Mutating a minibinder against a bacterial SgcJ/EcaC family oxidoreductase

Our starting design was a minibinder of 90 residues that laid two helices against its target, a bacterial oxidoreductase of the SgcJ/EcaC family. Every structure and binding effect described here was predicted by computer, and none was measured in a laboratory.

Target sequence: MDLDSSIESIVSTIENGWNEKKGEKYAEAFTEDAEFISITGKYLSGKNEITEWHNDIFEGVYSNTMLKVTVERTRQITDEIASVDSHFEFLQKGGTYFAPGWVLSHAVLKNTNEGWKILQLNNTVPYEPSR

Starting binder sequence: GEEEEEIRVRVYNKKGSVEETVLEVENKDNVDDSEVFKVYYAAERLGLDASPKELWKDIKAAVESFVKAPKSKKTATVKTESGIELEFER

Predicted structure:
Amino acid sequence: MDLDSSIESIVSTIENGWNEKKGEKYAEAFTEDAEFISITGKYLSGKNEITEWHNDIFEGVYSNTMLKVTVERTRQITDEIASVDSHFEFLQKGGTYFAPGWVLSHAVLKNTNEGWKILQLNNTVPYEPSR
Amino acid sequence: GEEEEEIRVRVYNKKGSVEETVLEVENKDNVDDSEVFKVYYAAERLGLDASPKELWKDIKAAVESFVKAPKSKKTATVKTESGIELEFER
């Protein structure tokens, strides 16, 4: 599967996993040895930790949210490595934002026998200094 | 304004590290989860071992309880089962 088709599949997978509140479905977009850094700086190592953490937030703070992913740019670095930057928007019923609103997600993708998968994902909350 | 109440919340971990945030509450009978999230986010930055699910549950319960208390109650301290301490101040 080429990079663009894999990215579309990855986006659909993470949106559907989030919106169905199923950490296992969300984590299907990741490699077995993937790394994840949350907006609070928590490190998750491997698909199992990514699954468990997402199930926990789906049962609590994000239980009533929807995720919308918009790809901003892609870069194929090598035959086996690419990067993707996306907006992850956290929405509640009625279409308003739930905190923190949106994050900039930087993903490193690895080309696998099953298509491109997320090897590393880091989420950044845009900083807006108060006066 | 009387329609909006500001509540300061200090969050402590067991090591005594602290984060602080301010909640803006428009309806004491239905606190916006986006305001509760500010306390949750502060607690997560302190590096607690509690699961996200338990942390959210404890924080939401503590915030709702203080907000519903009479405004004559100016402060409260809550130690949660998830291992954080919350100090509220009107």

The binder's first helix ran across several target loops. Its Asp33 rested on the target's Phe98, its Phe37 on Val61, Phe98 and Ala99, and its Tyr40 on Val61. Further along, its Tyr41 met the target's Ile39 and Thr40, and its Glu44 also touched Thr40. In the second helix, binder Pro52 sat against Trp53, Asp56 and Ile57 of a target helix. Binder Lys53 lay along the target's Asp56 and formed a salt bridge with its Glu59, while binder Trp56 covered the target's Gly60 and Val61. Each mutant of the binder was compared with the best design up to that point, which we call the reference.

The first mutation, S51N, was predicted to leave affinity about where it was. Ser51, in a binder loop, had only grazed the target's Asp56, whereas asparagine formed a hydrogen bond to it. Binder Glu44 also gained a hydrogen bond to target Thr40. Such bonds may have done little more than replace bonds to water, and the starting design remained the reference.

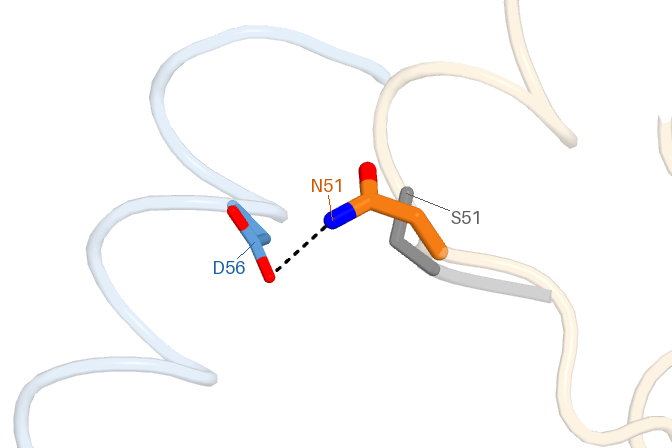
S51N beside target Asp56, with the old side chain in gray, the new one in orange and target residues in blue. Here and below, any dashes link polar atoms that lie close in one sampled model; the text counts only contacts that most of the models share.

With Y40W, in the first helix, predicted affinity rose. Tyrosine had rested on the target's Val61, and tryptophan kept that contact while extending to target Thr40. Next door, binder Tyr41 gained a hydrogen bond to the backbone of target Ile39. The larger ring probably helped by spanning two target loops and covering more surface. This mutant became the reference.

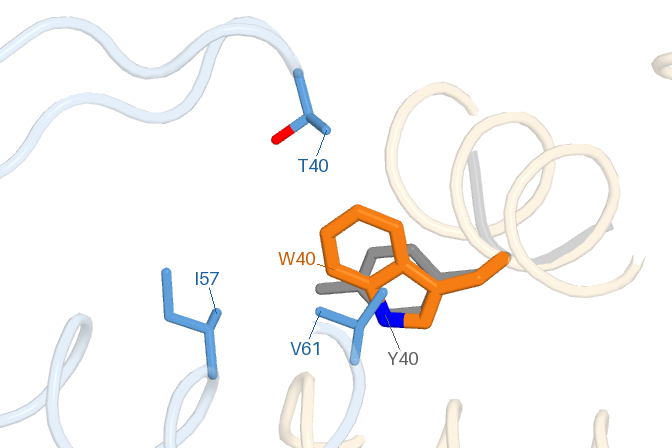
Y40W with target Thr40, Ile57 and Val61.

The combination of E19R, W40Y, L48V and V67A was predicted to be tolerated, with no clear gain or loss. Binder positions 19 and 67 made no lasting contact with the target, and position 48 only brushed its Lys42. The return to tyrosine gave up the ring's contact with target Thr40, and binder Tyr41 lost its hydrogen bond, but binder Arg45 settled onto Thr40. That may have compensated, although the mutations could not be judged separately. None was kept.

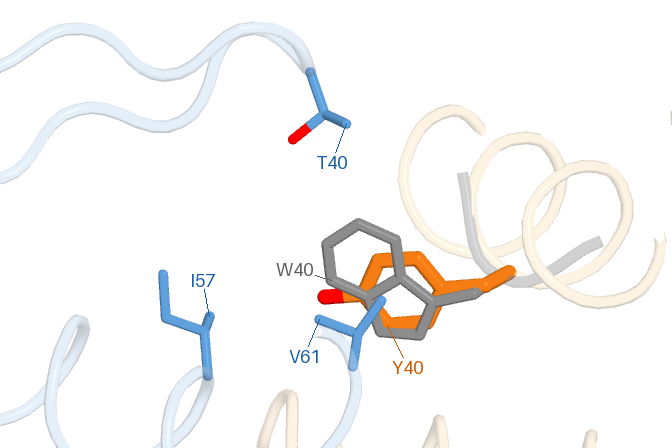
W40Y with target Thr40, Ile57 and Val61.

Together, D33N, S34K, E44T and P52F were predicted to be severely damaging. In the reference, binder Asp33 touched target Phe98, with binder Ser34 at the edge of that patch. The binder's Glu44 lay on the target's Thr40 and paired with its Lys42, and binder Pro52 fitted against target Asp56 and Ile57. The mutant could not be placed reliably, so its contacts were unknown. A lost charge pair or crowding by phenylalanine could have contributed.

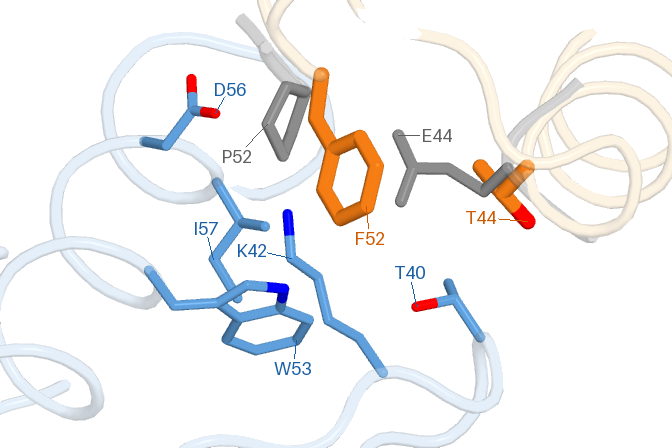
P52F and E44T among target Thr40, Lys42, Trp53, Asp56 and Ile57.

Y41L, in the first helix, was predicted to destabilize the complex. Tyrosine had lain against the target's Ile39 and Thr40 and hydrogen-bonded to the Ile39 backbone. Leucine retained only the Thr40 contact, and binder Lys53 also stopped packing against target Asp56. Being shorter and lacking a hydroxyl, leucine apparently could not engage this loop as fully, so tyrosine stayed.

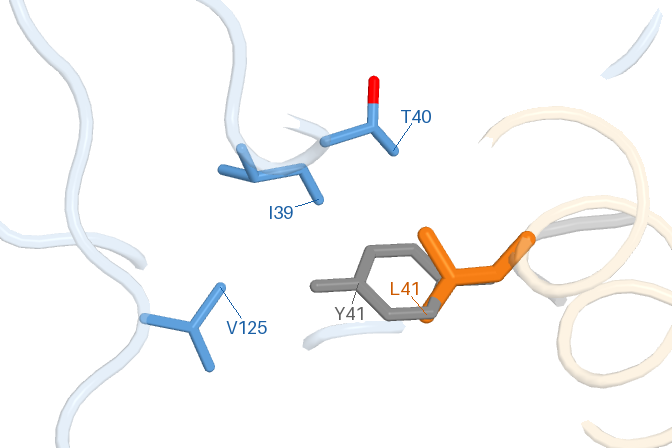
Y41L with target Ile39, Thr40 and Val125.

When D33E, Y41R, L48F and K53Y were combined, predicted affinity fell steeply. No dependable arrangement of the complex emerged. The mutations altered the binder residues next to target Phe98 and Lys42, and removed both the tyrosine bonded to target Ile39 and the lysine paired with target Glu59. Those removals were plausible causes, but this mutant could not separate them.

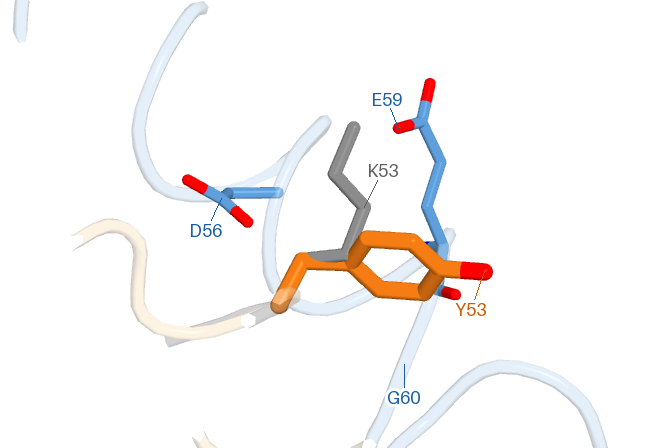
K53Y, with the mutant laid onto the earlier design's pose, near target Asp56, Glu59 and Gly60.

The single mutation F37G was predicted to be harmful. From the first helix, the phenyl ring had nestled among the target's Val61, Tyr62, Phe98 and Ala99, whereas glycine scarcely reached Val61. The binder's Asp32, Trp40 and Tyr41 found new partners in target Gln92, Ile57 and Tyr62, respectively, but its Asp33 left target Phe98, its Trp40 left target Thr40, and the hydrogen bond to target Ile39 disappeared. The rearrangement seemingly could not make up for a vacated hydrophobic patch, and glycine may also have loosened the helix.

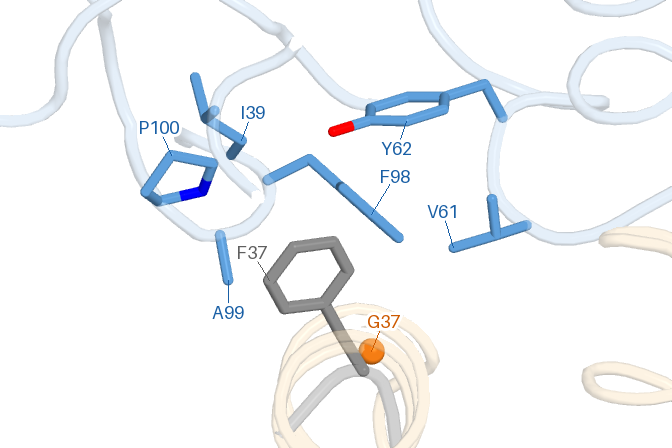
F37G among target Ile39, Val61, Tyr62, Phe98, Ala99 and Pro100.

For W56L, in the second helix, the prediction was a large fall in affinity. Tryptophan had covered the target's Gly60 and Val61, and with leucine the binder had no trustworthy position on the target. Glycine leaves the backbone accessible to a broad, flat ring, and a smaller, branched side chain was presumably a poor substitute.

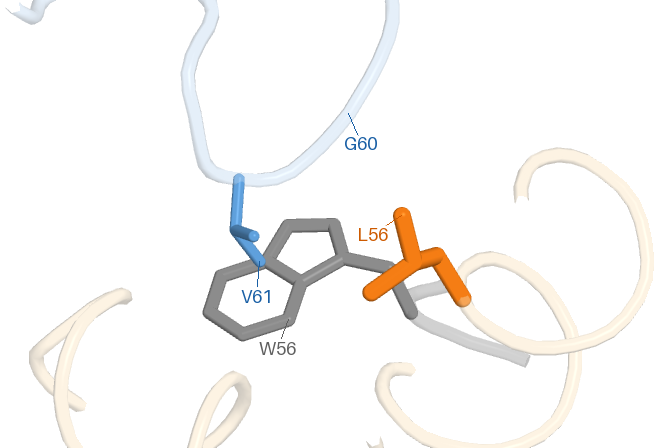
W56L beside target Gly60 and Val61.

A mutant carrying S34T, F37T, L48T and P52D was predicted to be damaging. Binder Thr34 gained a hydrogen bond to the backbone of target Ala99, and binder Asp52 gained hydrogen bonds with target Asp56 and Val61. However, binder Thr37 reached only Phe98 and Ala99 on the target, abandoning Val61 and Tyr62. Binder Thr48 made no lasting contact, and binder Tyr41 lost its hydrogen bond. The result was consistent with a need for the ring at position 37, though it did not isolate that effect.

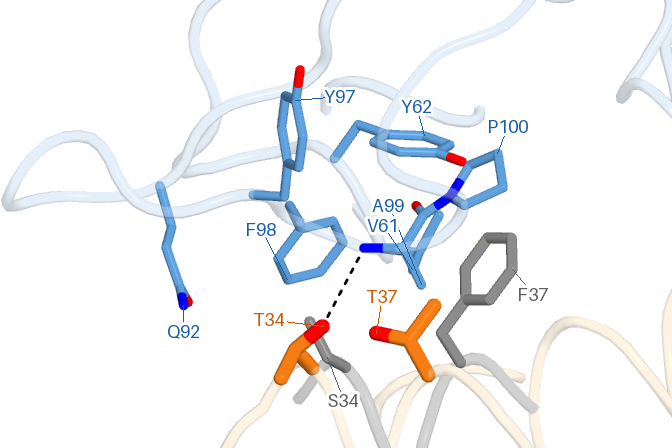
F37T and S34T with target residues including Val61, Tyr62, Phe98 and Ala99.

On its own, K53Y was predicted to destabilize the complex greatly. Tyrosine still lay against the target's Asp56 and Glu59, but the salt bridge to Glu59 and the hydrogen bond from the binder backbone to Asp56 were gone. A flexible, positive side chain probably suited this acidic patch better than a bulky, neutral ring. This mutation might therefore have been enough to undermine the earlier combination that contained it.

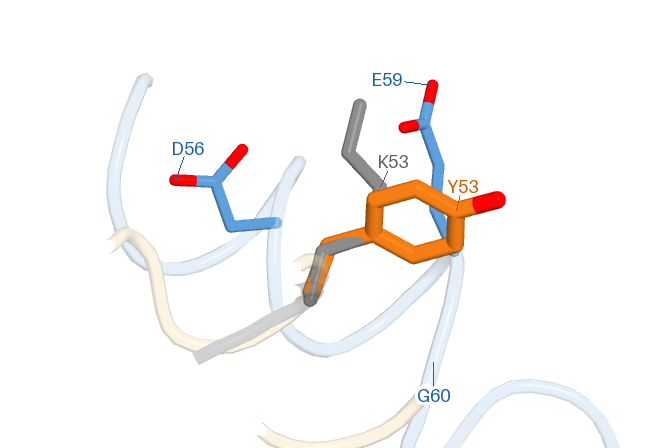
K53Y with target Asp56, Glu59 and Gly60.

D32H, in the loop before the binder's first helix, was predicted to be harmless but to offer no advantage. Neither aspartate nor histidine stayed in contact with the target, which probably explained the indifference. The reference still differed from the start only by Y40W.

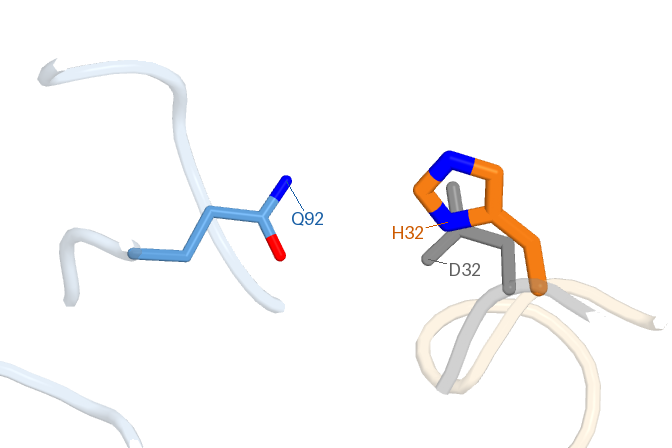
D32H with target Gln92.

P52Q, in the second helix, was predicted to be advantageous. In the reference, proline touched the target's Asp56 and Ile57, and glutamine reached its Trp53 as well. A longer, flexible side chain may have fitted the target helix more closely. Meanwhile, binder Lys53 lost its packing against target Asp56 and its salt bridge with target Glu59. That bridge thus appeared dispensable, and its loss alone was unlikely to explain K53Y. P52Q joined Y40W in the new reference.

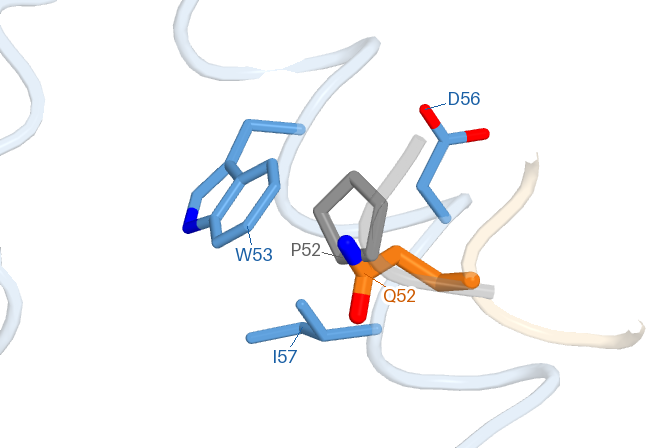
P52Q with target Trp53, Asp56 and Ile57.

With F37V, E44R, K53E and W56N together, predicted affinity dropped sharply. The mutant's placement was too uncertain to assign contacts. It lacked the aromatic rings at binder positions 37 and 56, which had both touched target Val61. It also put a positive charge near target Lys42 and a negative one near target Glu59. Any of these might have contributed, and none was carried forward.

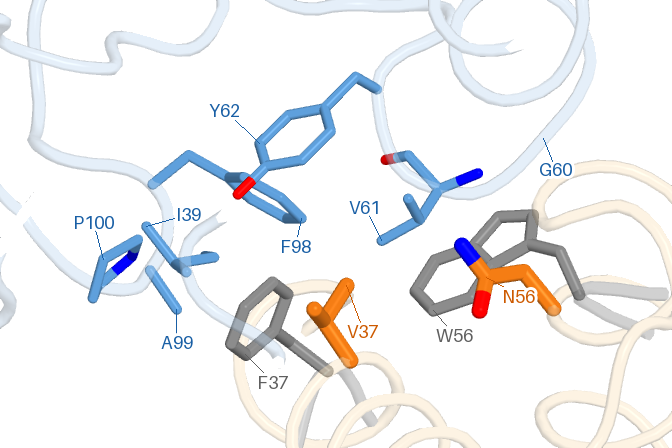
F37V and W56N, with the mutant laid onto the earlier design's pose, near target Gly60, Val61, Tyr62, Phe98 and Ala99.

The set D33L, F37L, E44M and Q52Y was predicted to be very harmful. It changed the binder's contacts with the target's Phe98, Val61, Thr40 and Trp53 regions all at once, and no reliable bound arrangement was found. Like the earlier mutant containing P52F, it placed an aromatic ring at position 52. Crowding there was a possibility, but neither ring was tested alone.

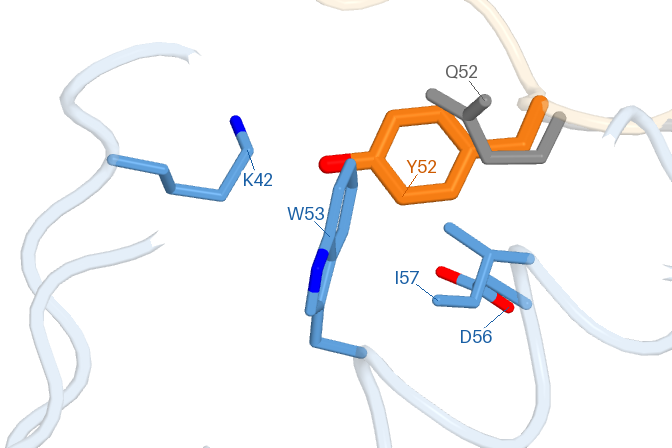
Q52Y, with the mutant laid onto the earlier design's pose, near target Lys42, Trp53, Asp56 and Ile57.

The charge reversal E44K, in the first helix, was predicted to be strongly destabilizing. Lysine touched target Thr40 just as glutamate had, while binder Gln52 lost its contact with target Trp53. That modest change hardly accounted for so large an effect. A likelier explanation was repulsion between the new lysine and the target's nearby Lys42.

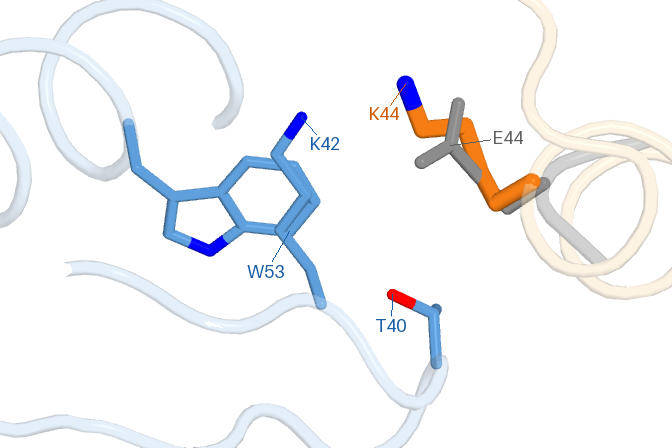
E44K with target Thr40, Lys42 and Trp53.

At the same position, E44D was predicted to be tolerated, leaving affinity essentially unchanged. Where glutamate had simply rested on the target's Thr40, aspartate also hydrogen-bonded to it, touched target Trp53 and formed a salt bridge with target Lys42. Keeping the negative charge seemed to suit the site, but the contacts did not explain the absence of a gain. The reference kept its glutamate.

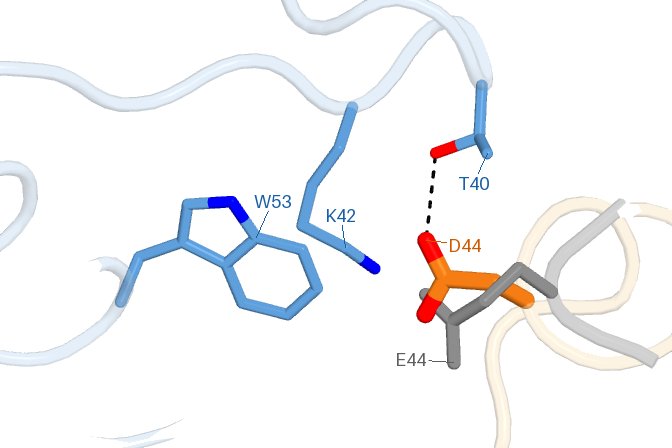
E44D with target Thr40, Lys42 and Trp53.

Combining S34T, E44D, L48V and S82T was predicted to be helpful. Binder Ser34 had by now been hydrogen-bonded to the backbone of target Ala99, and threonine instead leaned on target Phe98. Binder Asp44 again engaged the target's Thr40, Lys42 and Trp53, and binder Arg45 came to rest on Thr40. The binder's loop positions 48 and 82 had no persistent target contact before or after. Since E44D alone had made little difference, the gain could not be assigned to one mutation. All four were kept.

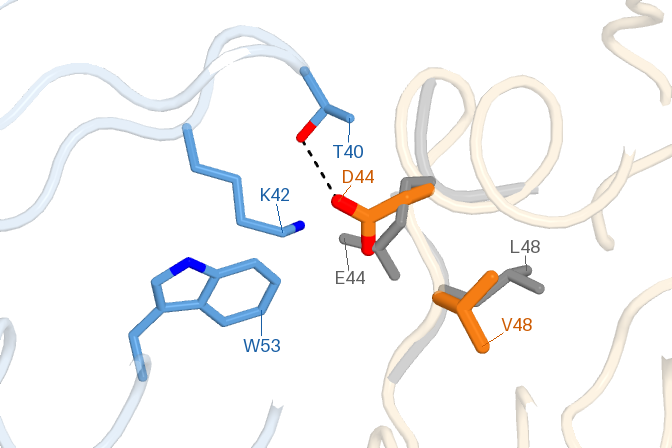
E44D and L48V with target Thr40, Lys42 and Trp53.

That mutant was the best design overall, carrying S34T, Y40W, E44D, L48V, P52Q and S82T. Its predicted binding was far better than that of the starting design, and its interface was modelled with confidence.

Final binder sequence: GEEEEEIRVRVYNKKGSVEETVLEVENKDNVDDTEVFKVWYAADRLGVDASQKELWKDIKAAVESFVKAPKSKKTATVKTETGIELEFER

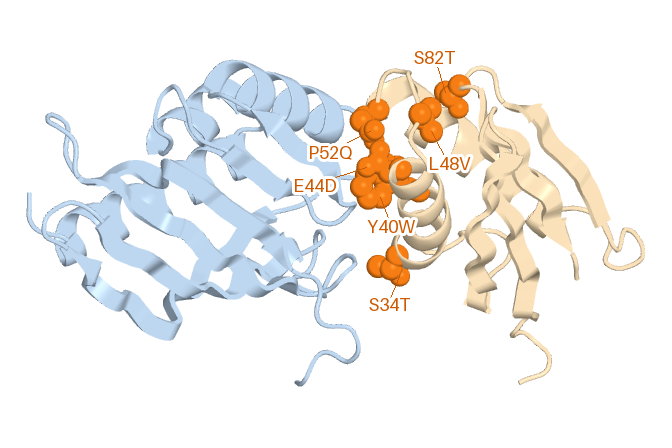
The whole final complex, with the target in pale blue, the binder in pale orange and the side chains that differ from the start as orange spheres.

So what did this target want from a binder? The predictions favored large aromatic side chains over its loops. Binder Phe37 covered the target's Val61, Tyr62, Phe98 and Ala99, binder Trp40 spanned its Thr40 and Val61, and binder Trp56 lay over its Gly60 and Val61. Binder Tyr41 supplied both a ring and a hydrogen bond at target Ile39. Around that core, the predictions favored glutamine at binder position 52 against the target helix, lysine at 53 beside target Glu59, and an acidic residue at 44 near target Lys42. Threonine at binder position 34 suited target Phe98, although its support came only from a combination.

The changes to avoid, according to the predictions, were shrinking the aromatic residues at binder positions 37, 41 and 56, placing a positive charge at 44, and putting tyrosine at 53. Aromatic rings at 52 were suspect on weaker evidence. Added hydrogen bonds did not by themselves raise predicted affinity, and they did not rescue mutants that had given up aromatic packing.